Biochemist: The target is a bacterial leucine-rich repeat domain-containing protein.

Target sequence: MIKLRNNRISKILGLSKLKDLATLTLSDNEISKIEGLGALTNLKSLVLDGNKITKIEGLGNLSNLNKLQLNNNNITEIKGLENSTELKILTLGGNPINPNLIEKLGGLDDKGYAYDPQKFVNYCR

Starting nanobody, numbered sequentially like the target: QVQLVESGGGLVQAGGSLRLSCAASGSLSGFYVMGWYRQAPGKQRELVAAISRNPGTNYADSVKGRFTLSRDNAKNTVYLQMNSLKPEDTAVYYCNVYKSRNYWGQGTQVTVSS

A model of the two together, with the target as the first chain:
Amino acid sequence: MIKLRNNRISKILGLSKLKDLATLTLSDNEISKIEGLGALTNLKSLVLDGNKITKIEGLGNLSNLNKLQLNNNNITEIKGLENSTELKILTLGGNPINPNLIEKLGGLDDKGYAYDPQKFVNYCR
Amino acid sequence: QVQLVESGGGLVQAGGSLRLSCAASGSLSGFYVMGWYRQAPGKQRELVAAISRNPGTNYADSVKGRFTLSRDNAKNTVYLQMNSLKPEDTAVYYCNVYKSRNYWGQGTQVTVSS
Repeated sequence: MIKLRNNRISKILGLSKLKDLATLTLSDNEISKIEGLGALTNLKSLVLDGNKITKIEGLGNLSNLNKLQLNNNNITEIKGLENSTELKILTLGGNPINPNLIEKLGGLDDKGYAYDPQKFVNYCR
Repeated sequence: QVQLVESGGGLVQAGGSLRLSCAASGSLSGFYVMGWYRQAPGKQRELVAAISRNPGTNYADSVKGRFTLSRDNAKNTVYLQMNSLKPEDTAVYYCNVYKSRNYWGQGTQVTVSS
């Protein structure tokens, strides 16, 4: 478990040797790009709320990902989730995504949780 | 639970500019997104632009470079600056808030004459 909340981090670096890492929390940093996670194939929980992320990407090797939290980023499109087939928790609240697309995919609750994360995953395929 | 007040529509010649504003009130805590949609006669309502509190913006391809969406968080108000207007921009423009559901304004007419 690694929690580096509110630390002005702009790039995800130095994690490639932590192959057994199950939880990574990087909330309230300044990350603009999801990268550097490809070796973390055992990762189950990734929390990136309150960053500057513009694209959902870099998750292709994270097939065990169960929880992905992306509230309050700058994401504009629903892409990059096609391999997240185990995803049970997804947040996307406060991102500038077309609201009609959000509703088509089952919507978000008032805390940004998708009611049906797998609809978002399947949309990416 | 969310009320939206739109202003700023009207008639303008092609190449001109208009600025729309939308003030939101009511239950606006938490994670919500504001924006503008438009609907021309015989067409479906389409996204024009959306803005988060962060802020991050999302523009329809047809308006990129011509329209600018901004927000004043203290007033819960968004502004759509529409430059280089074209006749195909003629539509009713609806303010929108998404918070677990869509909330809509009553719409304001924008007419761009050639």

Structural biologist: The structures are models, so every effect on binding is a prediction, not a measurement.

Biochemist: What is the net effect of combining Val33→Phe, Ser52→Tyr and Tyr98→Trp in the nanobody?

Structural biologist: A large predicted loss. Originally, Val33 in CDR1 meets target Gly94, Ser52 in CDR2 meets target Pro96, and Tyr98 in CDR3 lies against target Pro99, Ile102, Glu103 and Leu108. The candidate finds no reliable pose. Larger rings may crowd the interface, but no single substitution can be blamed.

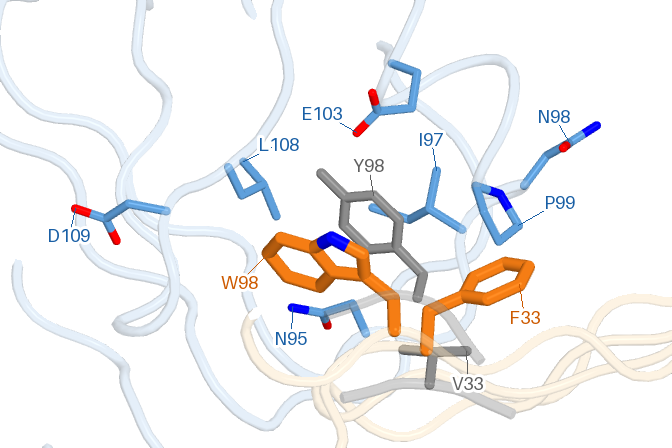
Tyr98→Trp and Val33→Phe overlaid on the earlier pose near target Asn95, Pro99 and Leu108, with old side chains gray, new ones orange and target residues blue. These views use one predicted model apiece and draw its polar contacts as dashes; a bond that most other predictions lack is treated as absent in the text.

Biochemist: With Val33→Ala, should we expect improvement?

Structural biologist: No, expect no meaningful change. Alanine only grazes target Gly94, Asn95 and Pro96. Framework contacts with target Asn98 and Asn100 diminish, while binder Ser52 gains a hydrogen bond to target Asn74, perhaps compensating. The starting design remains the incumbent.

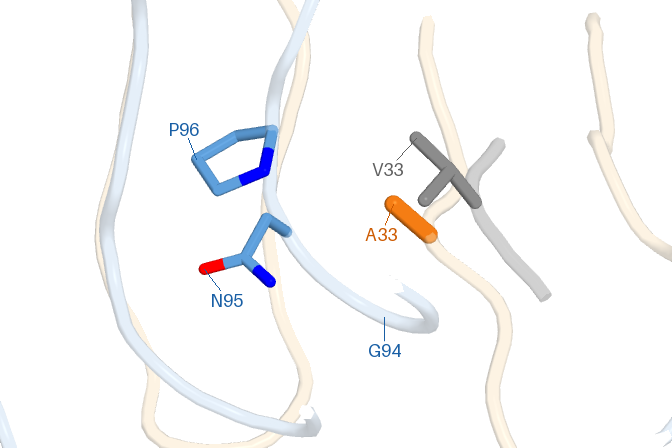
Val33→Ala beside target Gly94, Asn95 and Pro96.

Biochemist: Is Gly56→Ala a gain, a loss or neutral?

Structural biologist: A predicted gain. This CDR2 glycine hardly reaches target Asn74 and Pro96, whereas alanine rests against Asn74. Its methyl group probably fills a small gap. This candidate becomes the incumbent.

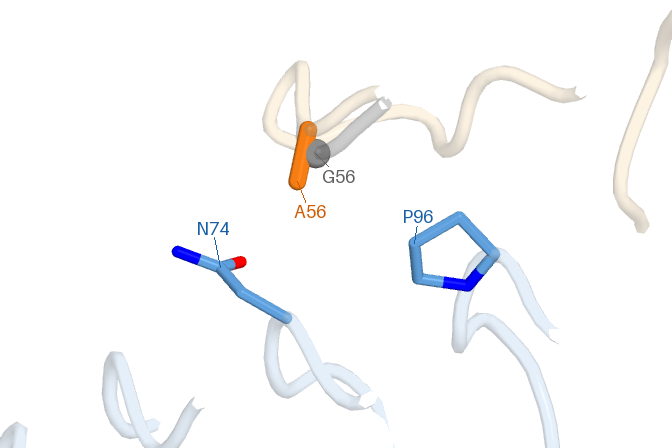
Gly56→Ala beside target Asn74 and Pro96.

Biochemist: Is binding gained or reduced with Phe31→Leu, Ala50→Gln and Tyr98→Arg together?

Structural biologist: Sharply reduced in the prediction, with no dependable pose. In the incumbent, Phe31 in CDR1 covers target Asn71, Asn72, Gly93, Gly94 and Lys111, and Ala50 in CDR2 skims target Pro96. Arginine may suit Tyr98's largely nonpolar patch poorly, but the three effects are inseparable.

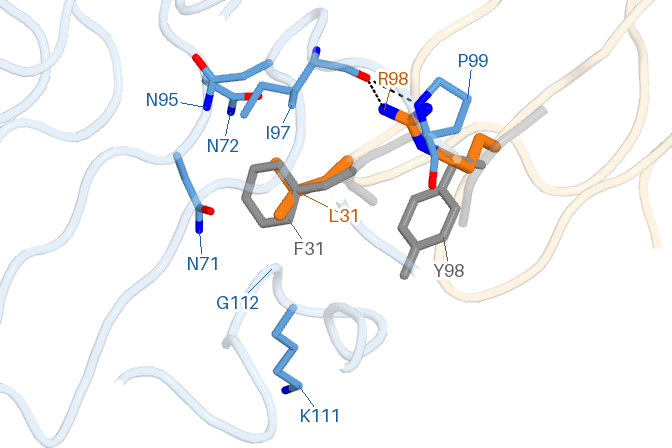
Phe31→Leu and Tyr98→Arg near target Asn71, Asn72, Pro99 and Lys111.

Biochemist: Does Asn102→Lys strengthen the nanobody's hold?

Structural biologist: No, predicted binding stays about level. This CDR3 asparagine hydrogen-bonds to target Asn100 and Glu103. Lysine keeps the first bond, forms a salt bridge with Glu103 and touches target Pro99. However, binder Tyr98 loses its hydrogen bond to the target's Leu108 backbone, possibly cancelling the benefit. Asparagine stays.

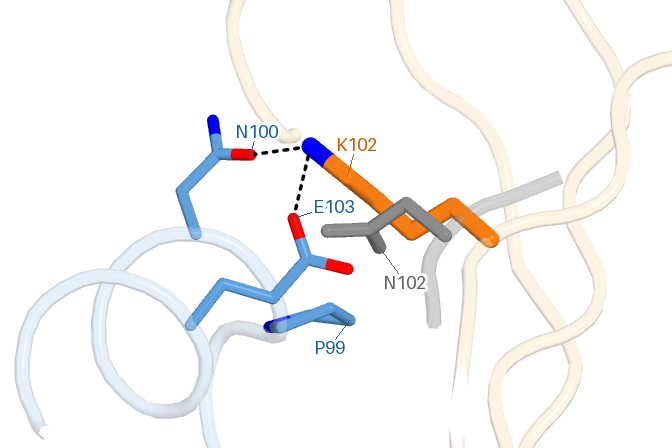
Asn102→Lys beside target Pro99, Asn100 and Glu103.

Biochemist: What does Thr57→Phe do overall?

Structural biologist: It gives a predicted net loss. Both side chains at this CDR2 position merely brush target Thr76 and Pro96. Meanwhile, binder Asn58 loses its hydrogen bond to the Thr76 backbone, and binder Ser100 leaves target Asp109. The ring seems to disturb other contacts while adding nothing.

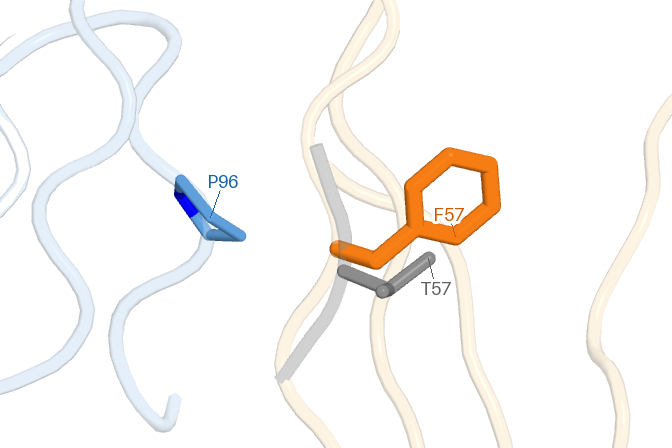
Thr57→Phe near target Pro96.

Biochemist: Should Asn58→Phe improve the binder?

Structural biologist: No, expect a steep decline. Asn58 in CDR2 nestles against target Thr76 and Pro96 and hydrogen-bonds to both backbones. Phenylalanine's ring cannot make those bonds, which may be why no convincing pose emerges.

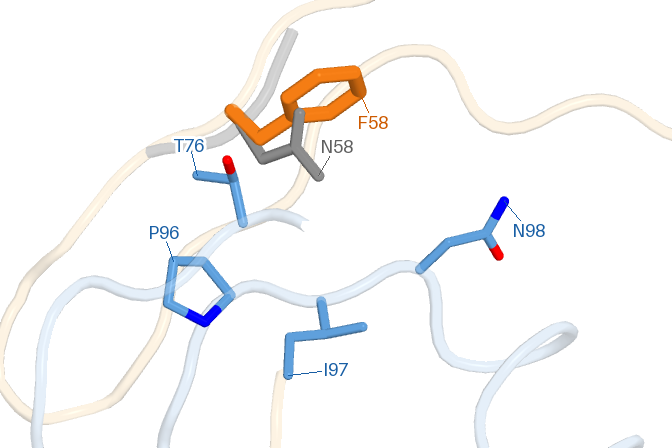
Asn58→Phe overlaid on the earlier pose, beside target Thr76, Pro96, Ile97 and Asn98.

Biochemist: How would you label Ala56→Val?

Structural biologist: A large predicted loss. Valine retains alanine's contact with target Asn74 and adds Pro96, so the contacts alone don't explain it. Perhaps this spot accommodates a methyl group but not a branched side chain. Alanine stays.

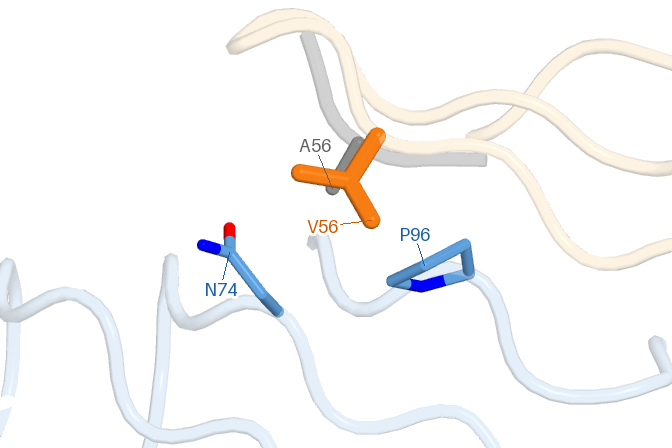
Ala56→Val beside target Asn74 and Pro96.

Biochemist: Does Tyr32→Phe raise or reduce binding?

Structural biologist: Neither; it is predicted to be essentially unchanged. This CDR1 tyrosine scarcely touches target Gly94, and phenylalanine makes no lasting contact. Binder Ser100 also loses target Asp109. The hydroxyl appears dispensable, and the incumbent stands.

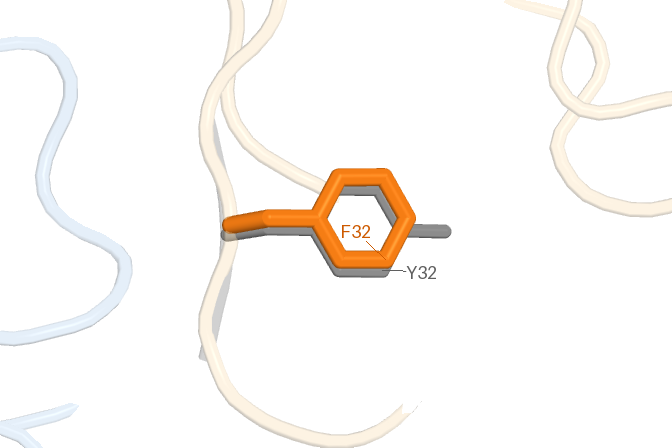
Tyr32→Phe, with no target residue close enough to draw.

Biochemist: Does Ala50→Tyr tighten the grip?

Structural biologist: No, modelled binding gets much weaker. Alanine skims target Pro96, while tyrosine reaches target Pro99. Target Glu103 gains a hydrogen bond from binder Tyr98 but loses one from binder Asn102. The bulky ring may force an unfavorable adjustment.

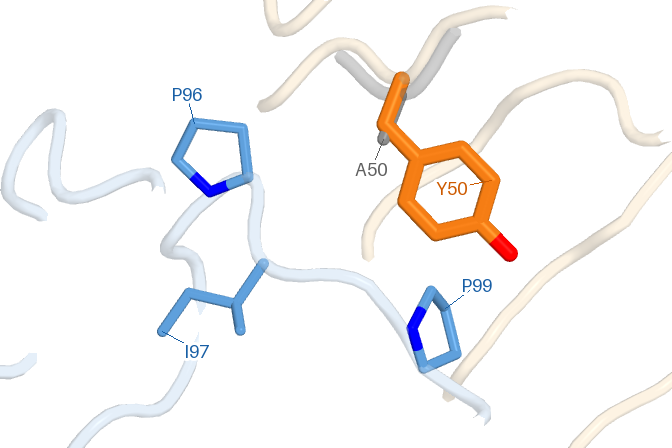
Ala50→Tyr beside target Pro96, Ile97 and Pro99.

Biochemist: What is the net result of Phe31→Ser, Asn58→Tyr and Tyr98→Asp?

Structural biologist: A large predicted loss, with no trustworthy pose. The candidate removes the rings lying against target Gly93 and Pro99, along with the amide bonded to the target's Thr76 and Pro96 backbones. Any of these could matter.

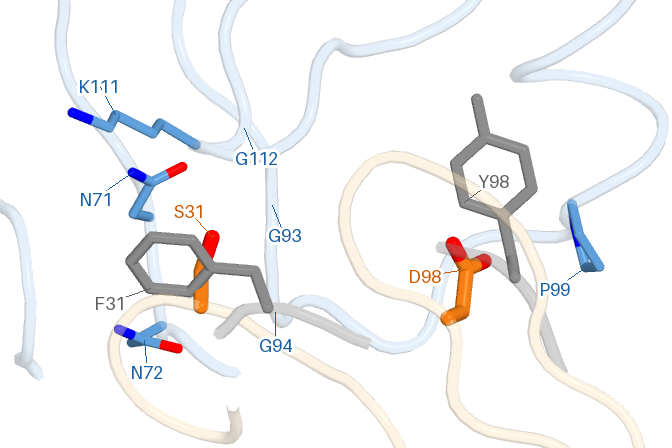
Phe31→Ser and Tyr98→Asp near target Gly93, Gly94, Pro99 and Lys111.

Biochemist: Should we expect improvement from Phe31→Leu, Val33→Ile and Lys99→Asn?

Structural biologist: Yes, improvement is expected. Leu31 gives up target Asn71 and Asn72 but keeps Gly93, Gly94 and Lys111, and its backbone now hydrogen-bonds to that of Gly94. Ile33 extends from Gly94 to target Asn95. Binder position 99, in CDR3, makes no steady contact either way. CDR1 may fit more snugly, though no substitution earns individual credit. All three enter the incumbent.

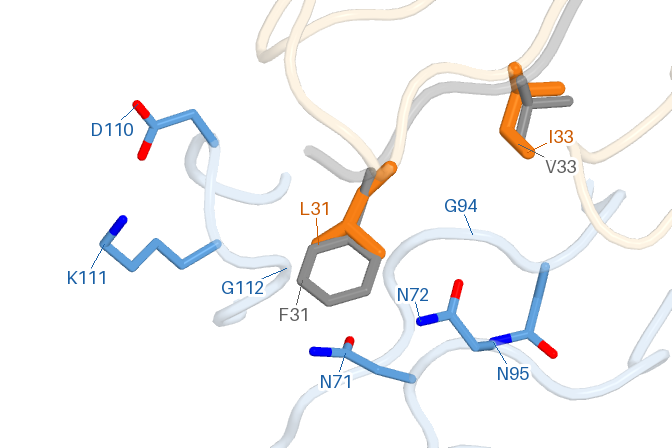
Phe31→Leu and Val33→Ile near target Gly94, Asn95 and Lys111.

Biochemist: Gain, loss or neutral for Arg101→Lys?

Structural biologist: Neutral, by prediction. Both side chains at this CDR3 position are positively charged and only graze target Glu103, so little changes. Arginine stays.

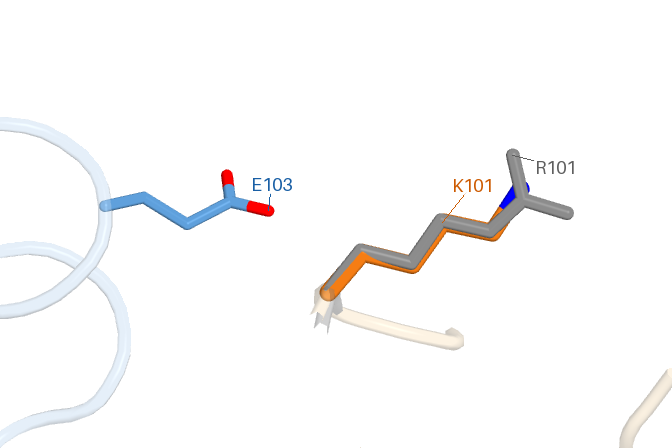
Arg101→Lys near target Glu103.

Biochemist: Is binding gained or reduced with Tyr32→Asn?

Structural biologist: Gained, in the models. Neither residue keeps steady contact with the target, so contacts offer no explanation. Since phenylalanine was neutral, a small polar residue might suit the shape of CDR1 better than a ring. This candidate is the new incumbent.

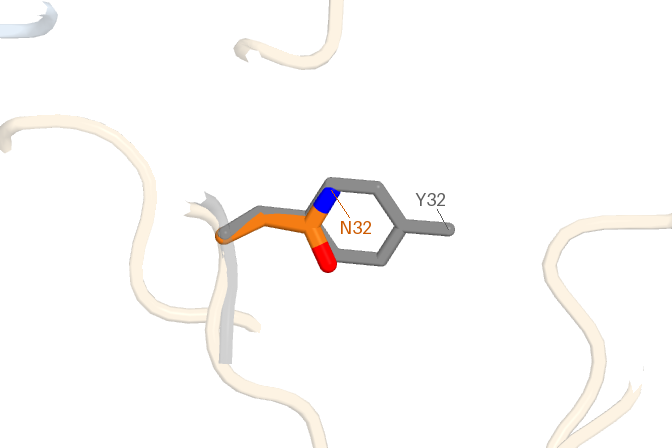
Tyr32→Asn, with no target residue within drawing range.

Biochemist: Does Ser100→Thr strengthen binding?

Structural biologist: No, it is expected to stay roughly where it was. This CDR3 serine hydrogen-bonds to the target's Asp110 backbone. Threonine instead leans on Asp109 and Asp110, while binder Asn102 gains a bond to the target's Pro99 backbone. The trade looks even, and serine stays.

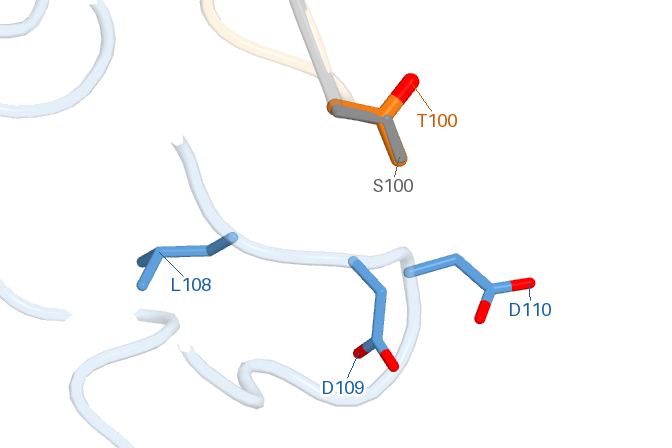
Ser100→Thr beside target Leu108, Asp109 and Asp110.

Biochemist: And the net effect of Leu31→Pro?

Structural biologist: A predicted loss. Proline keeps target Gly93 and Lys111 but loses Gly94, including the backbone hydrogen bond, plausibly because it has no amide hydrogen and restricts the loop. Some packing appears elsewhere, but binder Ser100 and Asn102 lose their bonds to target Asp110 and Asn100, respectively. Leucine stays.

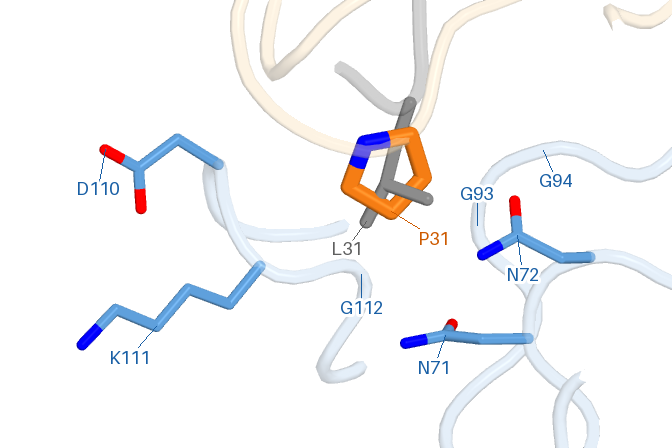
Leu31→Pro near target Gly93, Gly94 and Lys111.

Biochemist: Which design comes out best overall?

Structural biologist: The incumbent, carrying Phe31→Leu, Tyr32→Asn, Val33→Ile, Gly56→Ala and Lys99→Asn. It is predicted to bind far better than the start, with a confidently modelled interface.

Final sequence: QVQLVESGGGLVQAGGSLRLSCAASGSLSGLNIMGWYRQAPGKQRELVAAISRNPATNYADSVKGRFTLSRDNAKNTVYLQMNSLKPEDTAVYYCNVYNSRNYWGQGTQVTVSS

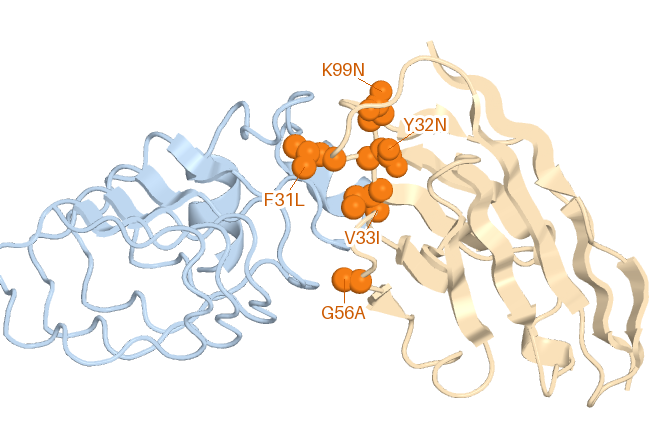
The whole final complex, with the target pale blue, the binder pale orange and side chains that differ from the start as orange spheres.

Biochemist: What does this target want from a binder?

Structural biologist: The predictions favor aliphatic side chains at binder positions 31 and 33 against the target's Gly93–Asn95 loop, with a backbone hydrogen bond to Gly94, and asparagine just off the interface at 32. In CDR2, they favor alanine at 56 against target Asn74 and Pro96, and asparagine at 58 for the target's Thr76 and Pro96 backbones.

Around the target helix beginning at Pro99, the best model uses the binder's aromatic Tyr98, polar Asn102 and framework Tyr37, Leu47 and Trp104. The framework residues are untested, and Tyr98 is replaced only in combinations. Binder Ser100 adds a hydrogen bond to target Asp110, though threonine does about as well.

The predictions disfavor proline at binder position 31, valine at 56 and aromatic rings at 50, 57 and 58. Close fit and preserved backbone hydrogen bonds appear to count for more than added bulk.